# Swapping side chains on a minibinder for a DUF3426 protein

The target is a DUF3426 domain-containing protein from a Deltaproteobacteria bacterium, possibly just one domain of it. The binding site spans several strands and the neighboring loops and helices, mixing exposed hydrophobic side chains with charged ones.

Target sequence: MRWLALVLGALLLAAPARAADAAGAQVLEHKGRWESGYGAQFYNVVGRLKNTSGHELRYVKLRIEALDEHGNVVARTDTYNESAEALAVPDLNPRELLESGKVKPLPVDAEERFRGSFLKEETPAFTDYRVKVIETPEVTPMKVIETREAPPRSPSE

Starting binder, 92 residues: SKREKLREVIKEVFNDFFFNNLDVPEEELDAIKIAKEMKDKIIEEAGDNLLEEYREKLEKIFKSFIKEAEEYKDSGYDRFDFIPYYRVLRRI

Every structure and binding effect here is computed; nothing has been measured. Each design modifies the current lead, the best binder so far.

## Leucine in place of Asn15

There is reason to expect that leucine in place of Asn15 makes binding far weaker. Asn15, in the binder's first helix, rests against target Leu92. Leucine might seem a natural partner, but the variant cannot be placed reliably on the target, leaving the loss unexplained.

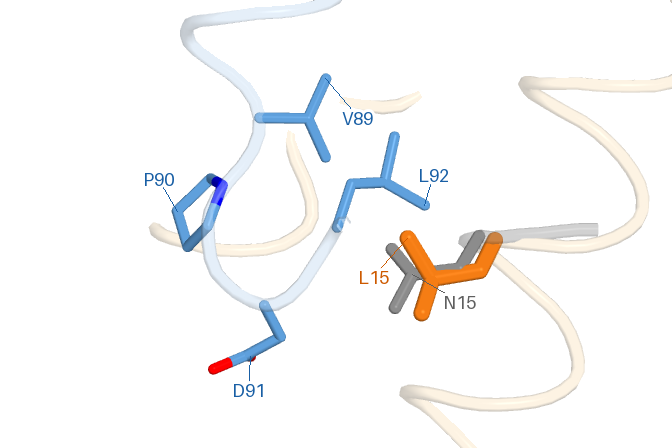
Leucine (orange) in place of Asn15 (gray), overlaid on the earlier pose, with target Pro90, Asp91 and Leu92 in blue. These views use one predicted model apiece and draw its polar contacts as dashes; only those that persist from model to model count as bonds in the text.

## Methionine in place of Arg87

Compared with the current lead, methionine in place of Arg87 produces looser predicted binding. This fourth-helix arginine hydrogen-bonds to the backbone and side chain of target Ser117. Methionine instead lies against target Phe42, Ser117 and Leu119, which apparently does not repay the lost bonds in this setting.

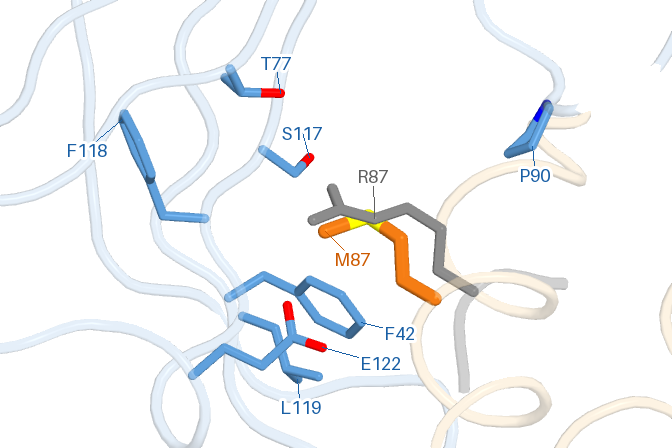
Methionine in place of Arg87, with target Phe42, Ser117 and Leu119.

## Serine in place of Phe19, alanine in place of Arg87

With serine in place of Phe19 and alanine in place of Arg87, the binder is expected to bind far worse. First-helix Phe19 touches target Leu97 and Ser100, while Arg87 bonds to target Ser117. Shrinking both may weaken two separate patches, but no dependable pose emerges, and neither swap can be singled out.

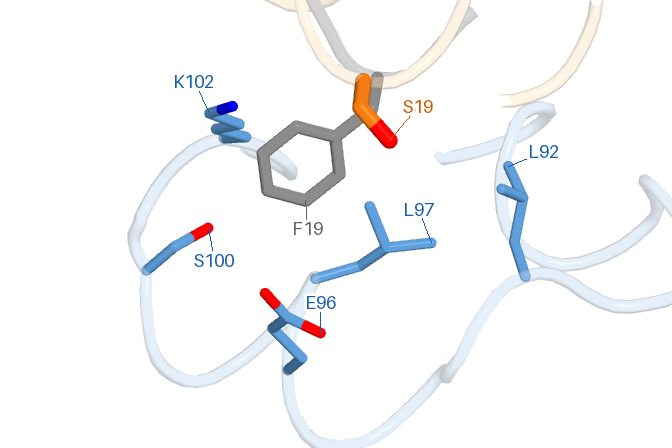
Serine in place of Phe19, with target Leu97, Ser100 and Lys102.

## Histidine in place of Glu68

Introducing histidine in place of Glu68 increases predicted affinity. Neither residue holds a steady target contact from this third-helix position. A salt bridge appears elsewhere, between binder Arg79 and target Glu82, so the benefit may be indirect. This design becomes the current lead.

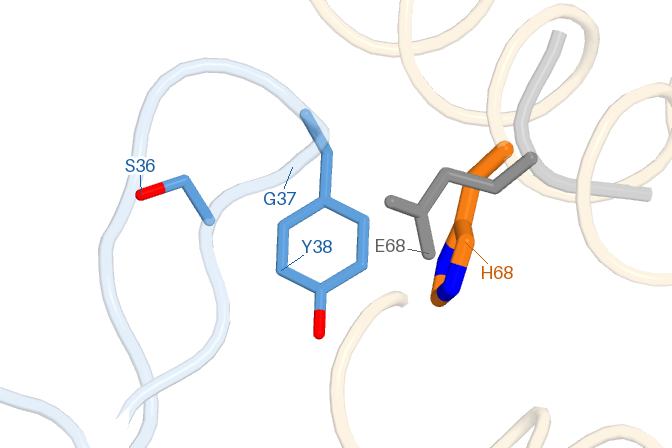
Histidine in place of Glu68, with target Ser36, Gly37 and Tyr38.

## Glutamine in place of Leu22, methionine in place of Tyr85

Let's talk about glutamine in place of Leu22 and methionine in place of Tyr85. Together they hurt predicted binding. In the first helix, Leu22 nestles against target Ala86 and Lys102, whereas glutamine hydrogen-bonds to the backbone of target Ser83. In the fourth, Met85 reaches target Tyr38, where Tyr85 had no steady partner. Lost hydrophobic contact could be the cost, though the swaps are not separated.

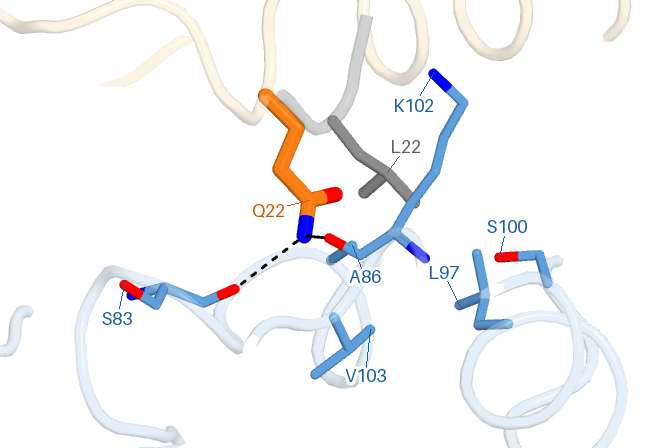
Glutamine in place of Leu22, with target Ser83, Ala86 and Lys102.

## Glycine in place of Pro84

The variant with glycine in place of Pro84 is predicted to engage the target less strongly than the current lead. Pro84, in the fourth helix, sits against target Phe42; glycine only grazes that ring and target Tyr38. This aromatic patch probably needs a side chain to cover it.

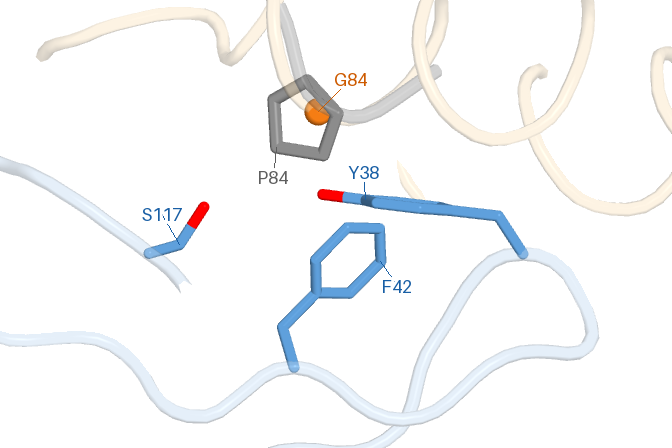
Glycine in place of Pro84, with target Tyr38 and Phe42.

## Asparagine in place of Tyr86, lysine in place of Arg91

Expect far weaker binding with asparagine in place of Tyr86 and lysine in place of Arg91, both in the fourth helix. Tyr86 covers target Val89 and Pro90 and hydrogen-bonds to target Asp91; asparagine merely brushes the first two. Lysine preserves the salt bridge to target Glu122, so suspicion falls on the missing ring, without proof.

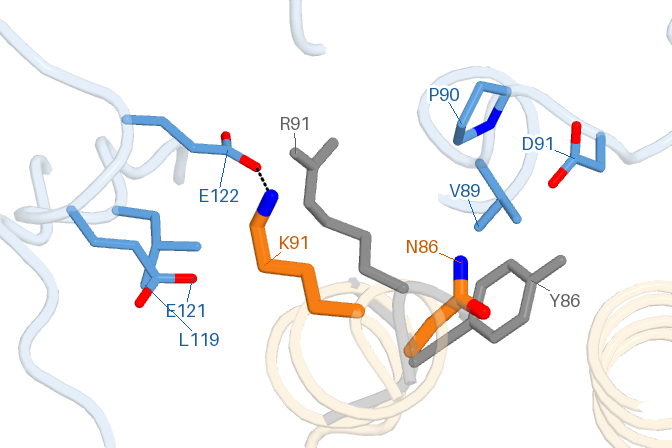
Asparagine in place of Tyr86 and lysine in place of Arg91, with target Val89, Pro90 and Glu122.

## Aspartate in place of Phe19, isoleucine in place of Tyr86

Against the current lead, aspartate in place of Phe19 plus isoleucine in place of Tyr86 produces far looser modelled binding. The binder gives up one ring beside target Glu96, Leu97 and Ser100, and another over target Val89 and Pro90. The resulting complex is too uncertain to show what either replacement does.

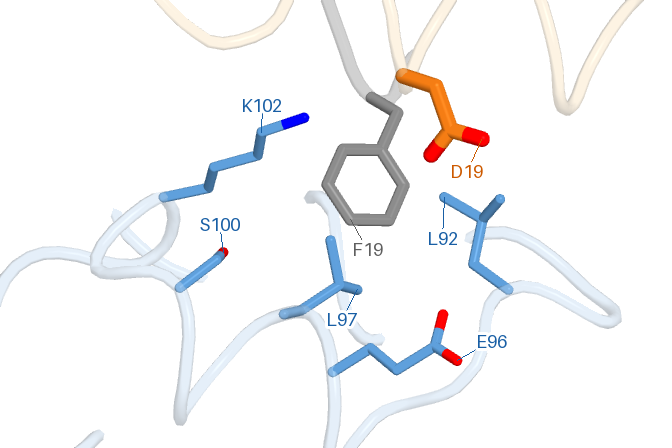
Aspartate in place of Phe19, with target Glu96, Leu97 and Ser100.

## Glutamine in place of Tyr86

With glutamine in place of Tyr86, the binder is predicted to bind worse. Glutamine skims target Pro90 and loses tyrosine's contacts with target Val89 and Asp91. This lone swap suggests that a flexible polar chain is a poor substitute for a broad ring on this target loop.

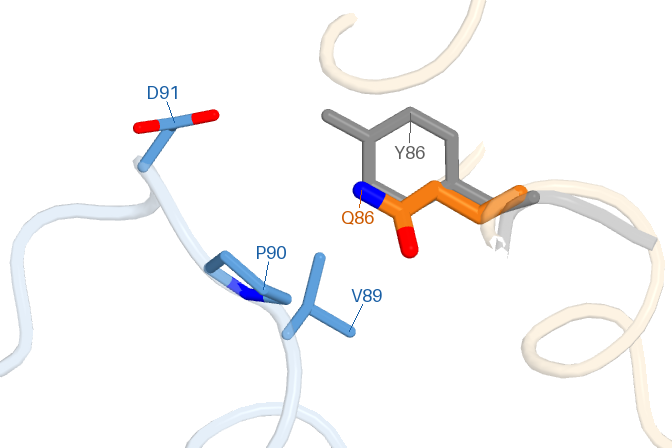
Glutamine in place of Tyr86, with target Val89, Pro90 and Asp91.

## Leucine in place of Pro84

Putting leucine in place of Pro84 raises computed affinity. Proline touches only target Phe42, while leucine reaches target Tyr38 too, as binder Phe65 now does. Fuller coverage of the aromatic patch seems to outweigh binder Arg79's lost bonds to target Glu82 and Arg115, and fits glycine's poorer showing. Leu84 joins His68 in the current lead.

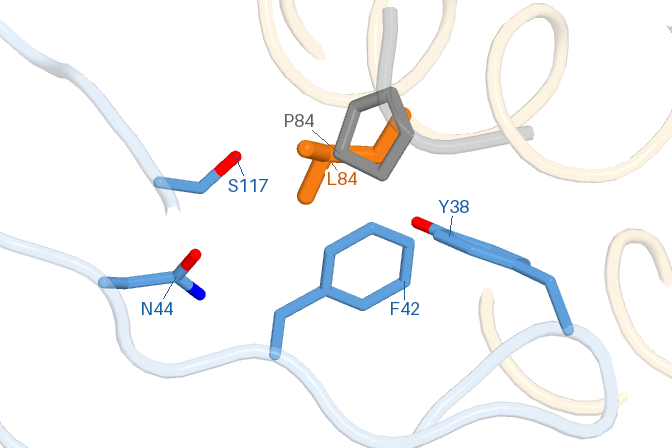
Leucine in place of Pro84, with target Tyr38 and Phe42.

## Glutamate in place of Phe19

Consider glutamate in place of Phe19. It leaves predicted binding about the same. Glutamate keeps contact with target Leu97, loses those with target Ser100 and Lys102, and brings a like charge near target Glu96. The contacts do not explain this tolerance, but the ring looks dispensable here. The current lead keeps Phe19.

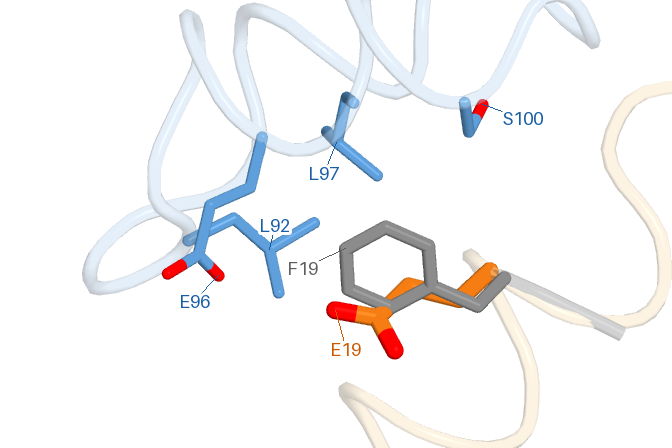
Glutamate in place of Phe19, with target Glu96 and Leu97.

## Glutamine in place of Asp23, phenylalanine in place of Tyr86

The design with glutamine in place of Asp23 and phenylalanine in place of Tyr86 is modelled as binding less strongly than the current lead. Binder loop position 23 touches target Lys102 either way. Phenylalanine retains target Pro90 but loses Val89 and, lacking a hydroxyl, the bond to Asp91. Binder Arg90 also loses its salt bridge to that aspartate. Either swap could be responsible.

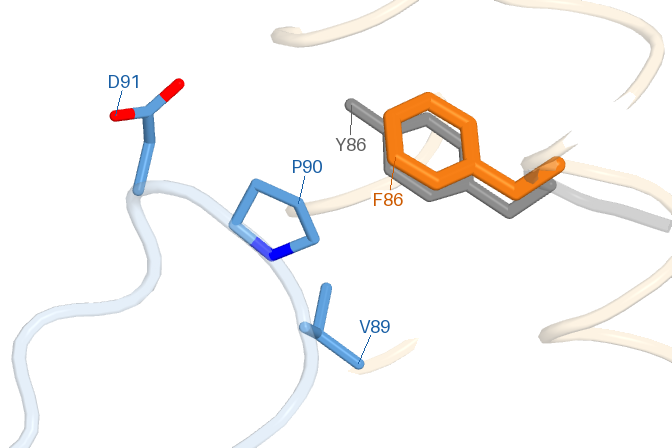
Phenylalanine in place of Tyr86, with target Val89, Pro90 and Asp91.

## Isoleucine in place of Val24, lysine in place of Arg90

There is reason to expect that isoleucine in place of Val24 and lysine in place of Arg90 leave binding roughly unchanged. Binder loop position 24 has no lasting target contact either way. In the fourth helix, lysine reproduces arginine's contact with target Pro90 and salt bridge to target Asp91, suggesting either positive residue serves. Neither swap is kept.

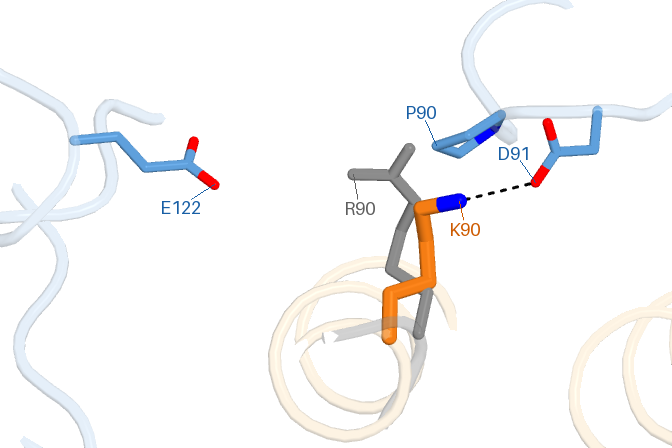
Lysine in place of Arg90, with target Pro90 and Asp91.

## Lysine in place of Arg87

Lysine in place of Arg87 produces predicted binding about equivalent to the current lead's. Arginine by now also touches target Pro90 and pairs with target Glu122. Lysine trades these for target Phe42 while preserving the hydrogen bonds to target Ser117, apparently an even exchange. The swap is not carried forward.

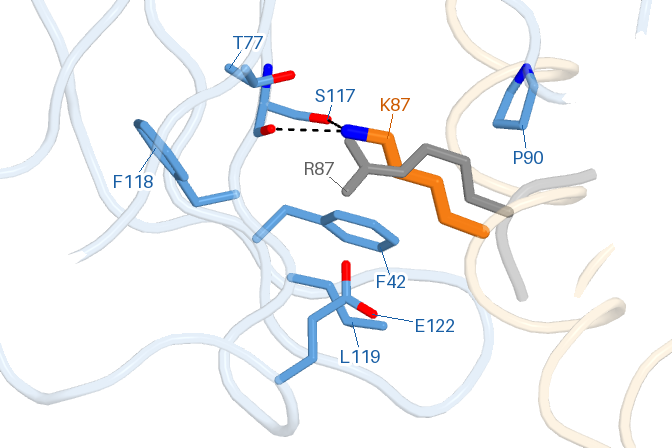
Lysine in place of Arg87, with target Phe42, Ser117 and Glu122.

## Valine in place of Tyr86

With valine in place of Tyr86, the binder is expected to bind far worse. Tyrosine's contacts with target Val89, Pro90 and Asp91 vanish, and valine forms no steady ones of its own. Its short, branched side chain probably cannot reach the loop.

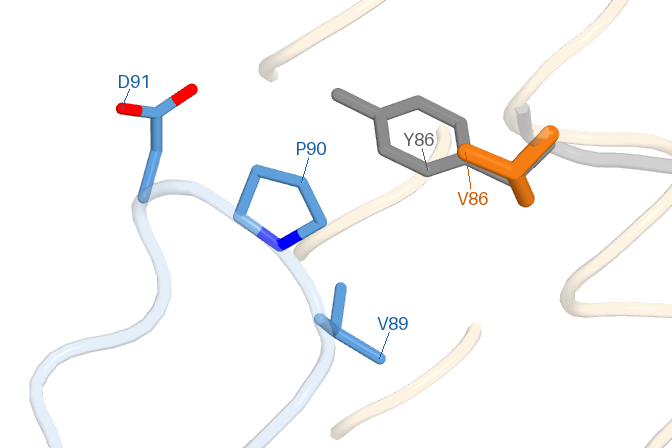
Valine in place of Tyr86, with target Val89, Pro90 and Asp91.

## Tyrosine in place of Phe80, methionine in place of Arg87

Introducing tyrosine in place of Phe80 and methionine in place of Arg87 increases predicted affinity. Fourth-helix Phe80 lies along target Arg115 and Gly116; tyrosine touches target Glu85 and Arg115 and hydrogen-bonds to target Ser117. Methionine gives up arginine's polar bonds and settles against target Phe42 and Ser117.

Methionine alone fared worse earlier, so tyrosine may compensate by taking over the serine, although the binder has also changed elsewhere since then. Both swaps enter the current lead.

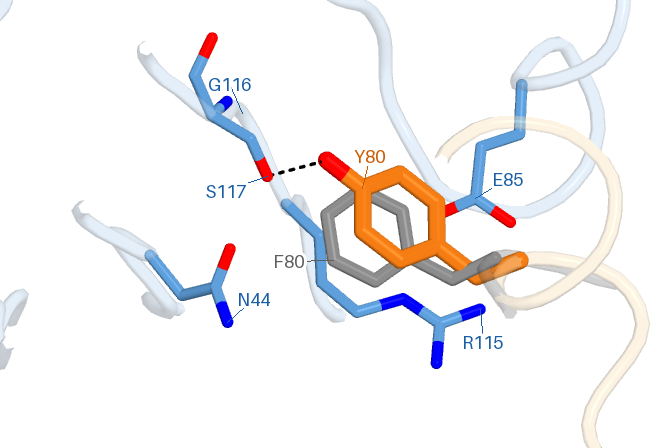
Tyrosine in place of Phe80, with target Glu85, Arg115 and Ser117.

## Leucine in place of Tyr85

Let's turn to leucine in place of Tyr85. It helps predicted binding. Tyr85 now leans on target Tyr38, which leucine hardly reaches, while binder Ser64 regains a hydrogen bond to that residue's backbone. Less bulk may let the neighbors settle better. Leu85 is carried forward.

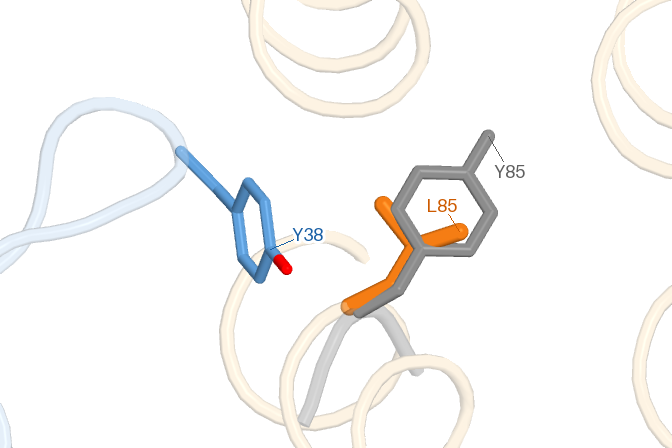
Leucine in place of Tyr85, with target Tyr38.

## Phenylalanine in place of Tyr80

The variant with phenylalanine in place of Tyr80 is predicted to engage the target about as strongly as the current lead. The hydrogen bonds to target Ser117 disappear, but the ring lies against target Glu85, Arg115 and Gly116. The hydroxyl thus seems to add little here, casting doubt on the idea that it rescued Met87. Tyr80 stays.

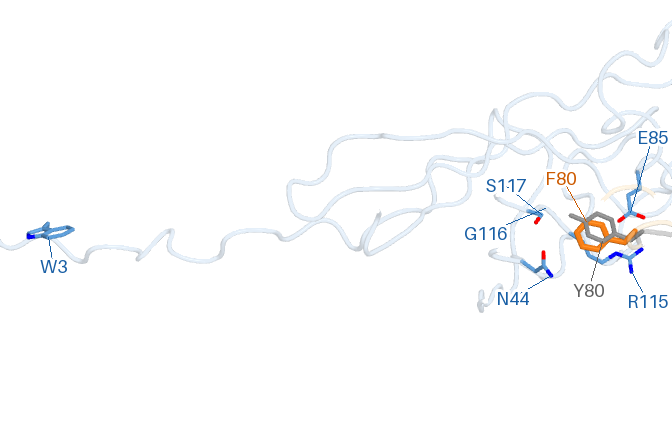
Phenylalanine in place of Tyr80, with target Arg115, Gly116 and Ser117.

## The best design

Its sequence: SKREKLREVIKEVFNDFFFNNLDVPEEELDAIKIAKEMKDKIIEEAGDNLLEEYREKLEKIFKSFIKHAEEYKDSGYDRYDFILLYMVLRRI

This binder carries His68, Tyr80, Leu84, Leu85 and Met87. It is predicted to bind far better than the starting design, with a confidently modelled interface in which His68 now hydrogen-bonds to target Tyr38.

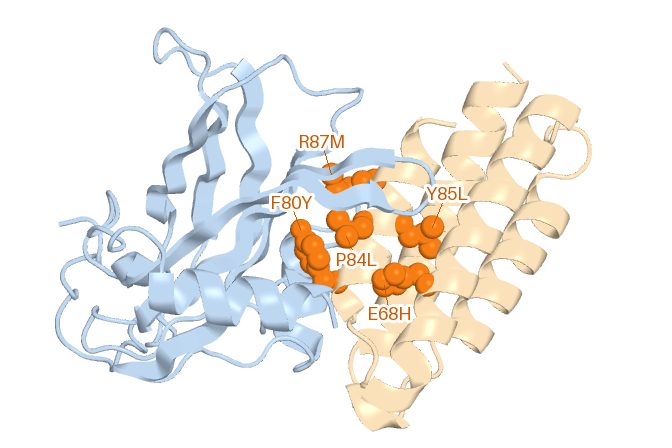
The whole complex, with the target pale blue, the binder pale orange and the changed side chains as orange spheres.

## What this target wants

The predictions favor a fourth helix that covers the target's exposed hydrophobic surface. Binder position 84 does best with leucine, large enough to span target Tyr38 and Phe42, while neighboring position 85 prefers leucine to tyrosine. Position 86 favors tyrosine against the loop around target Pro90: every design replacing it fares worse.

Other binder positions allow choices. Either phenylalanine or tyrosine serves at 80, beside target Arg115. Position 87 accepts arginine or lysine, with methionine favored only in some company. Positive residues at 90 and 91 complement target Asp91 and Glu122, though removing those charges is untested.

In the first helix, the predictions favor keeping Asn15 and, less certainly, Leu22, while position 19 tolerates glutamate. They argue against leucine at 15, glycine at 84, small or flexible polar replacements at 86, and removing large side chains from both helices at once.